The target, flagellar protein FliL from Pseudomonadaceae: MKRIISLFVCFLLAGPAFAQDSAGEAANQTLYYALTPAMVGNYGSGERLKYYKADVALRVASKEAEERVKHHEPLIRNQLVMLFSQQTDETLGSVEAKEQLRQEALKQVREVLEQEEGKPLVDDLLFNNLIIQ

The starting design, an 88-residue minibinder: DSNKEEAKILMKKMQIDQNELIQLQKKLQKLRKEGGPDSPEVKKVLKEIQKTQRRMNAYGERFFEIIEDNGLPDDDFIFFDKIKKKIQ

In silico complex, binder last:
Amino acid sequence: MKRIISLFVCFLLAGPAFAQDSAGEAANQTLYYALTPAMVGNYGSGERLKYYKADVALRVASKEAEERVKHHEPLIRNQLVMLFSQQTDETLGSVEAKEQLRQEALKQVREVLEQEEGKPLVDDLLFNNLIIQ
Amino acid sequence: DSNKEEAKILMKKMQIDQNELIQLQKKLQKLRKEGGPDSPEVKKVLKEIQKTQRRMNAYGERFFEIIEDNGLPDDDFIFFDKIKKKIQ
Repeated sequence: MKRIISLFVCFLLAGPAFAQDSAGEAANQTLYYALTPAMVGNYGSGERLKYYKADVALRVASKEAEERVKHHEPLIRNQLVMLFSQQTDETLGSVEAKEQLRQEALKQVREVLEQEEGKPLVDDLLFNNLIIQ
Repeated sequence: DSNKEEAKILMKKMQIDQNELIQLQKKLQKLRKEGGPDSPEVKKVLKEIQKTQRRMNAYGERFFEIIEDNGLPDDDFIFFDKIKKKIQ
């Protein structure tokens, strides 16, 4: 009998906490959905091609929102490809310009999700890493 | 140098795929207006977008592998950390 007690204790510790799903009045959950793999592409024009690599994470408030964002990832990625391809040295040339880009990216992602889901779902967009050359 | 030539080829291939994604986005918007978001034509274009995104990403992965071997300065990453840590 003593040989089973440790398994029983592990079962008790894991079960209820994992199954808890608050109906309707759930507290906000801060979750981050990473666009994986990182976004890569070109921007600018003329004789010198330029490139970016961006690790983008989207902040959502629930697991349900995260699943809807995951479902629409191809649309979100393509919207961001459109936005990033239009950048110039001037629009990427300072911390302030990069912050404006981040805010515009968030706006456009929220617009895509509003169109697809009736709600913007994402409350922030982060550049966890942004390489520009 | 052979690494520089490969990187140039990869950037060109990435640019071609990026231009294709831009055209597919225009096609997607037109088809959504014509047949709605759930039409077979919209679903087909979304699959084309995913395929092109995967290909472009494969080129980008190889390109950044070459660049890491040939040395991006670490100072660029310090600058990007400031943007990452925007907490407000």

The binder laid two helices across the site. On one side were the target's strand residues V40 to N42, Y51 to K53 and I131; on the other, its helical stretch from P74 to S85, with its Q115 and E116 nearby. Below, target residues are always identified as such, and all others belong to the binder. Every structure and outcome here was computed, and none was tested experimentally.

The first candidate carried I49V, F63Y and F79L, and the model suggested lower affinity than at the start. The smaller V49 still met target N78, Y63 added a hydrogen bond to target Q133, and position 79 made no lasting contact. The binder shifted and M11 lost target L49, which may have offset the new bond.

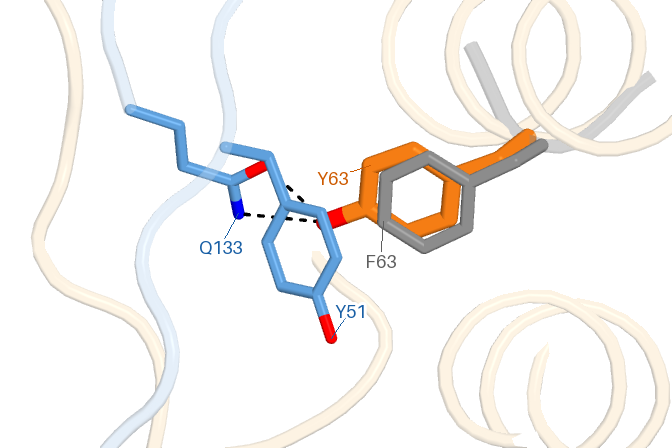
F63Y beside target Y51 and Q133, with the old side chain gray, the new one orange and target residues blue. The close-ups each come from a single predicted structure, whose polar contacts are dashed; only those that persist from model to model count as bonds in the text.

Following L28M, F63Y and I83W, the complex was predicted to be less stable. M28 reached target L75, but W83 gave up the isoleucine's contact with target K98 and only grazed target F127. F63Y had now featured in two setbacks, though never alone. The starting design remained the current lead.

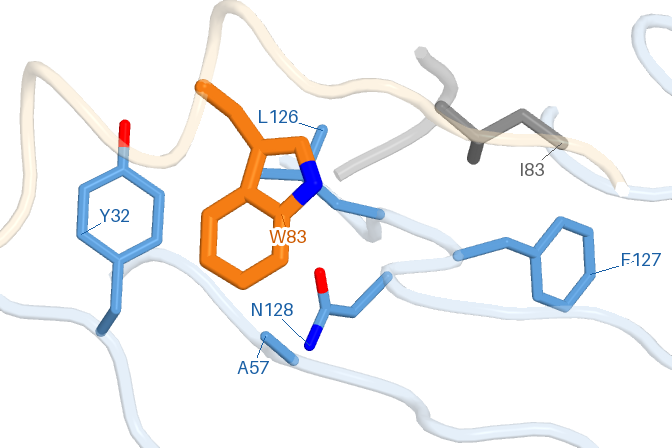
I83W near target L126, F127 and N128, with the old binder overlaid on the new pose.

With P37K, E68Q and F80K, the target was expected to be held more tightly. Unlike proline, K37 reached the target, hydrogen-bonding to the backbone of its E116. Position 68 stayed out of contact, and K80 abandoned target K98 and I131, suggesting that this loop contact was dispensable. All three substitutions were carried forward.

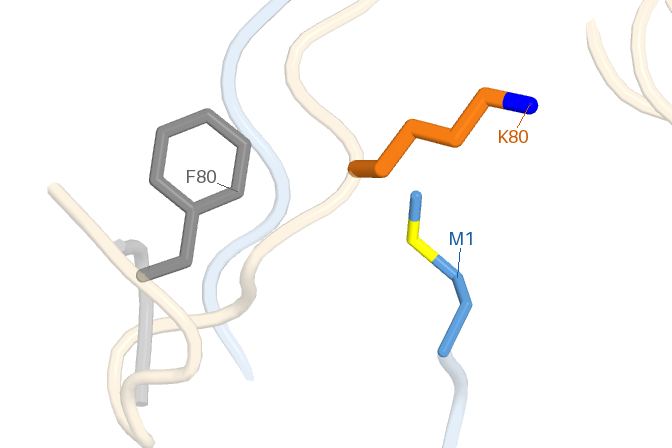
F80K and target M1, with the old binder overlaid on the new pose.

The model put Q25R, E61D and K84V below the current lead in affinity. R25 added contacts with target Q79 and M82, while position 84 touched nothing steadily. The shorter D61 lost a salt bridge to target K53, a possible cost of pulling the charge back toward the helix.

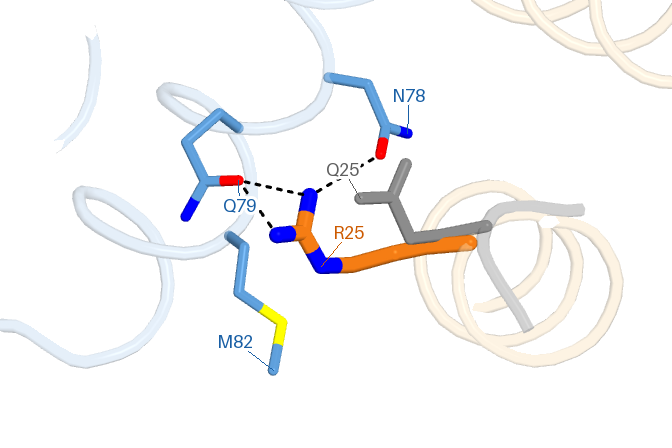
Q25R with target N78, Q79 and M82.

After M56H, I78V and K86L, computed stability was about the same, and the lead was kept. H56, like the methionine, only brushed target V40 and G41. V78 found target R48, and position 86 remained away from the interface.

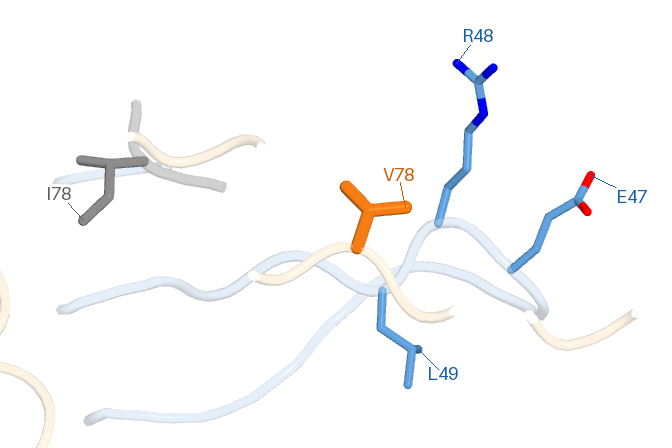
I78V near target E47, R48 and L49, with the old binder overlaid on the new pose.

Adopting M14K, D76E and F77T was predicted to leave the target held about as tightly. K14 traded methionine's packing against target V40, G41 and N42 for a hydrogen bond to that asparagine, perhaps an even exchange. Neither loop substitution made a steady contact, and the lead stood.

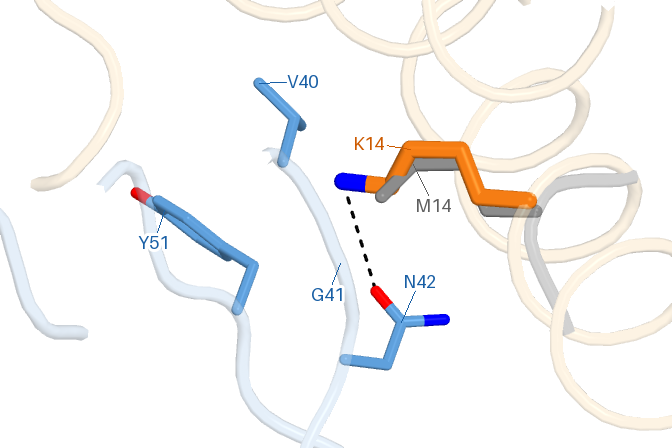
M14K with target V40, G41, N42 and Y51.

The model suggested that L21G, Q53V and F64W raised affinity. G21 replaced side-chain packing on target N78 with a backbone hydrogen bond. V53 lost glutamine's hydrogen bond to the target P74 backbone but nestled against target P74, R77 and N78. W64 kept target Y51, K53 and I131 while releasing target V40 and Y52. Smaller side chains at 21 and 53 may have let the helices settle closer, though no substitution was tested alone. This became the current lead.

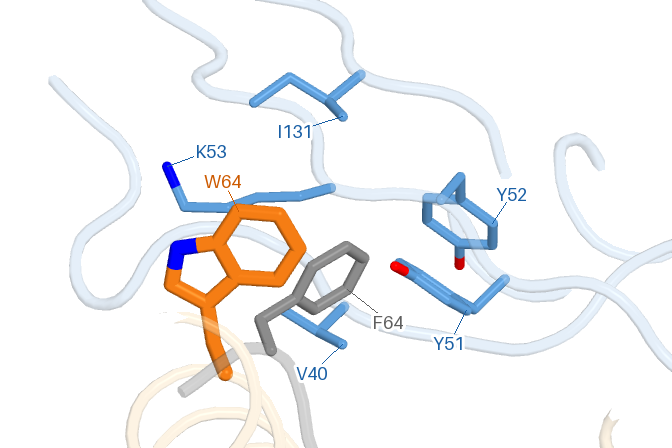
F64W among target V40, Y51, Y52, K53 and I131.

Following L28M, E61Y and L72Y, the modelled complex was less stable. M28 again reached target L75, Y61 lay on target P37 as the glutamate had, and Y72 found no partner. The added bulk may have unseated the second helix, since V53 lost target P74 and N57 lost target P37.

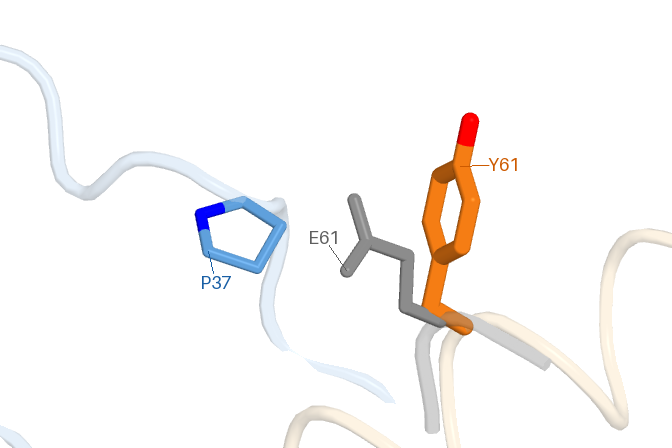
E61Y beside target P37.

With Q50K, E65N and D74T, the expected hold on the target was little changed, so the lead stayed. K50 rested on target P74 as glutamine had, plausibly because both offer a stretch of methylene groups to the proline ring. The other two positions made at most a glancing contact.

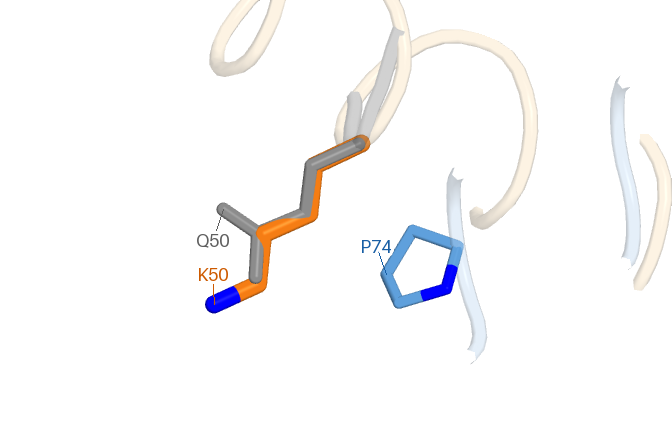
Q50K beside target P74.

For V53L, G60T and I78R, the model suggested far lower affinity. The longer L53 lost target N78, T60 pressed on target V40 where glycine had left room, and R78 brought a positive charge close to target R48. The binder moved, and W64 lost target I131. Crowding and repulsion were both plausible causes.

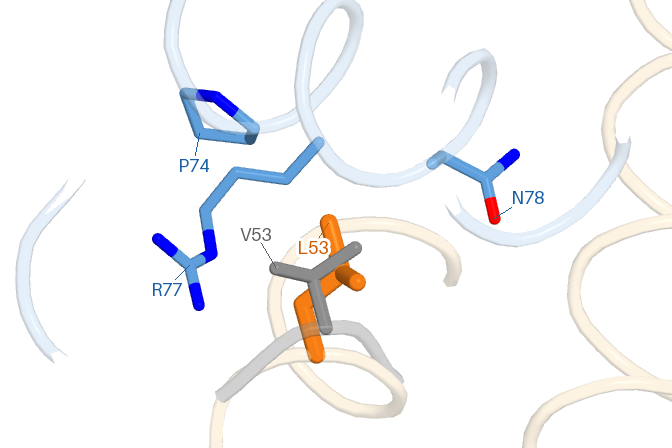
V53L with target P74, R77 and N78.

After Q25N, N57I and F77L, the complex was predicted to be more stable. N25 kept target M82 but gave up hydrogen bonds to target N78 and Q79, while Q29 gained one to target Q115. I57 kept target P37 and replaced a hydrogen bond to target R77 with packing, suggesting that this patch suited a nonpolar side chain. L77 stayed on target Y51. All three entered the current lead.

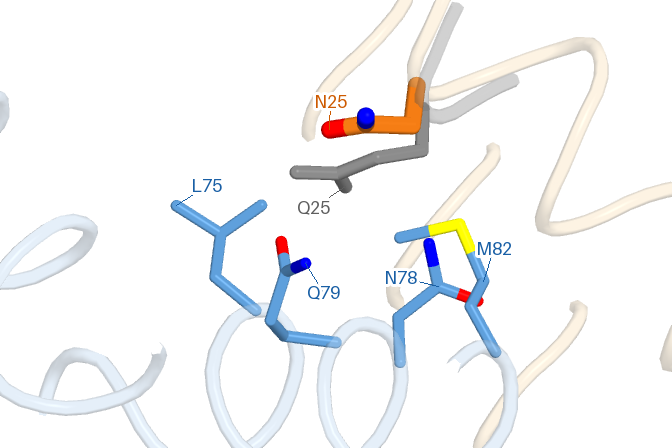
Q25N with target L75, N78, Q79 and M82.

Adopting K8D, Q50K and E61L left the computed hold about equal, and the lead was retained. D8 lost target L49, K50 again lay on target P74, and L61 preserved the contact with target P37. Position 61 apparently needed no charge in this setting.

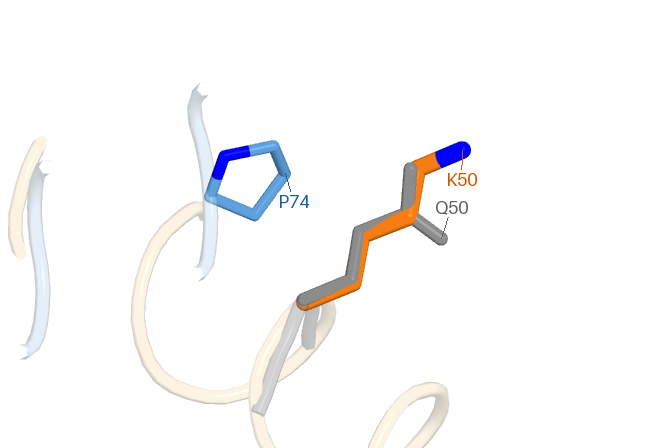
Q50K next to target P74.

The model suggested that I49R, K84N and K85H lowered affinity greatly. R49 still met target L75 and N78, but placed a charge beside a leucine, probably a poor match. N84 gained a hydrogen bond to the target F127 backbone, and H85 skimmed target N128. Meanwhile, both Q29 and K37 lost their hydrogen bonds to target Q115.

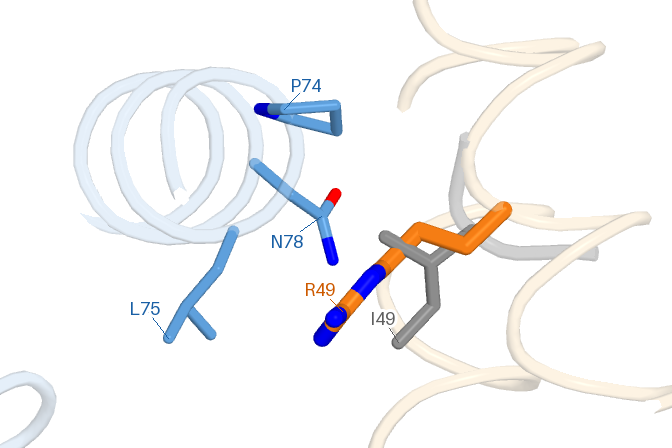
I49R with target P74, L75 and N78.

Following V53A, I67Y and Q88E, predicted stability fell. A53 kept only target P74, losing target R77 and N78. Y67 hydrogen-bonded to target Q133, and position 88 stayed clear. Taken with the leucine candidate, this suggested that valine was a good size for position 53, although other substitutions accompanied each comparison.

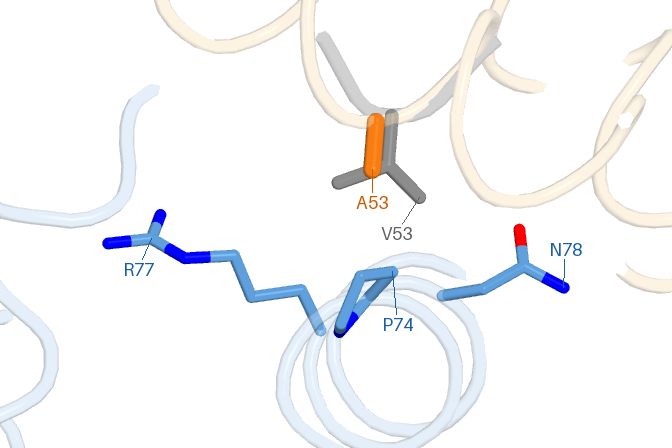
V53A with target P74, R77 and N78.

With Q18K, R32K and D76E, the target was expected to be held about as firmly, and the lead did not change. K18 lost a hydrogen bond to the target N42 backbone but added target S85 to its contact with target V81. K32 preserved the salt bridge to target E116 and bonded to target Q115, while E76 remained peripheral.

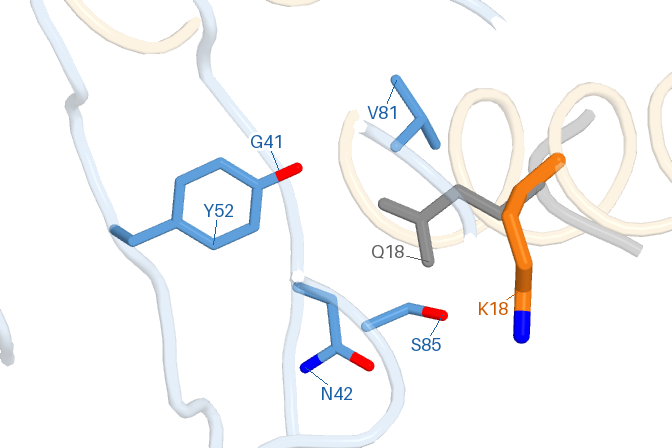
Q18K with target G41, N42, Y52, V81 and S85.

Modelled affinity dropped sharply with R32I, M56Q and G60D. The uncharged I32 could not keep the salt bridge to target E116, and Q56 largely withdrew from target V81. D60 hydrogen-bonded to the target V40 backbone, yet, like threonine earlier, it may have crowded a close approach. Q29 and K37 again lost their bonds to target Q115.

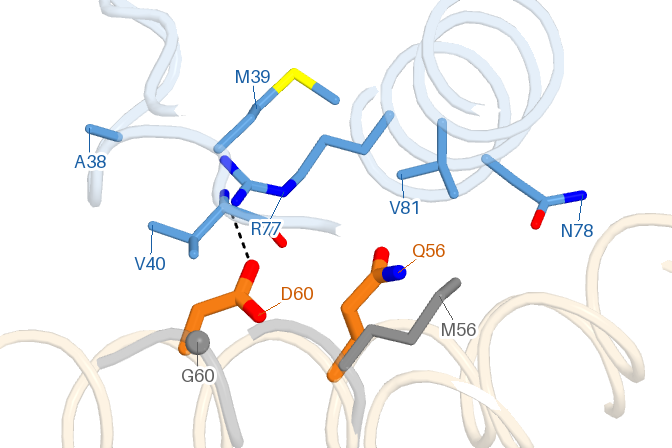
G60D and M56Q near target V40, R77, N78 and V81.

After D76E, I78N and I87L, the complex was computed to be about equally stable, and the lead stood. None of the new side chains touched the target steadily, which fitted a minor role for these loop positions.

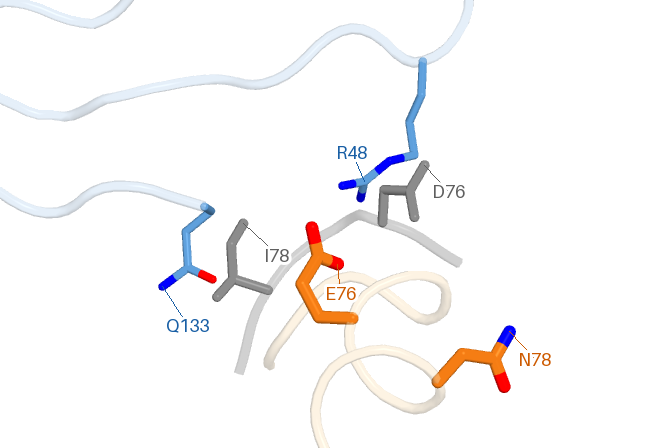
I78N and D76E near target R48 and Q133, with the old binder overlaid on the new pose.

The best design combined P37K, E68Q and F80K; L21G, Q53V and F64W; and Q25N, N57I and F77L. It was predicted to bind far better than the start, with a confidently modelled interface.

Its sequence: DSNKEEAKILMKKMQIDQNEGIQLNKKLQKLRKEGGKDSPEVKKVLKEIQKTVRRMIAYGERFWEIIQDNGLPDDDLIFKDKIKKKIQ

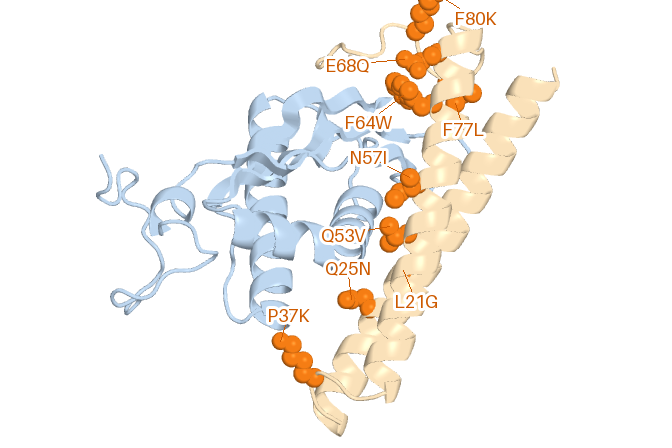
The whole final complex, with the target pale blue, the binder pale orange and side chains that differ from the start as orange spheres.

For this target, the predictions favored compact nonpolar side chains along the second helix: I49 against target L75 and N78, V53 against target P74, R77 and N78, and I57 against target P37 and R77. They favored leaving room with glycine at 21 and 60. On the strand side, M11 and the aromatic F63 and W64 covered target Y51, with W64 also reaching target K53 and I131. At the other end, they favored a positive charge at 32 for target E116, with Q29 and K37 donating hydrogen bonds to target Q115 or E116. Position 50 accepted glutamine or lysine, and much of the C-terminal loop tolerated change.

Because substitutions came in groups, the cautions remained inferences. The predictions disfavored a side chain at 60, resizing V53, shrinking or charging I49, removing the charge at 32, and placing arginine near target R48. They also gave no support to M28 or Y63, and extra hydrogen bonds alone repeatedly failed to improve predicted binding.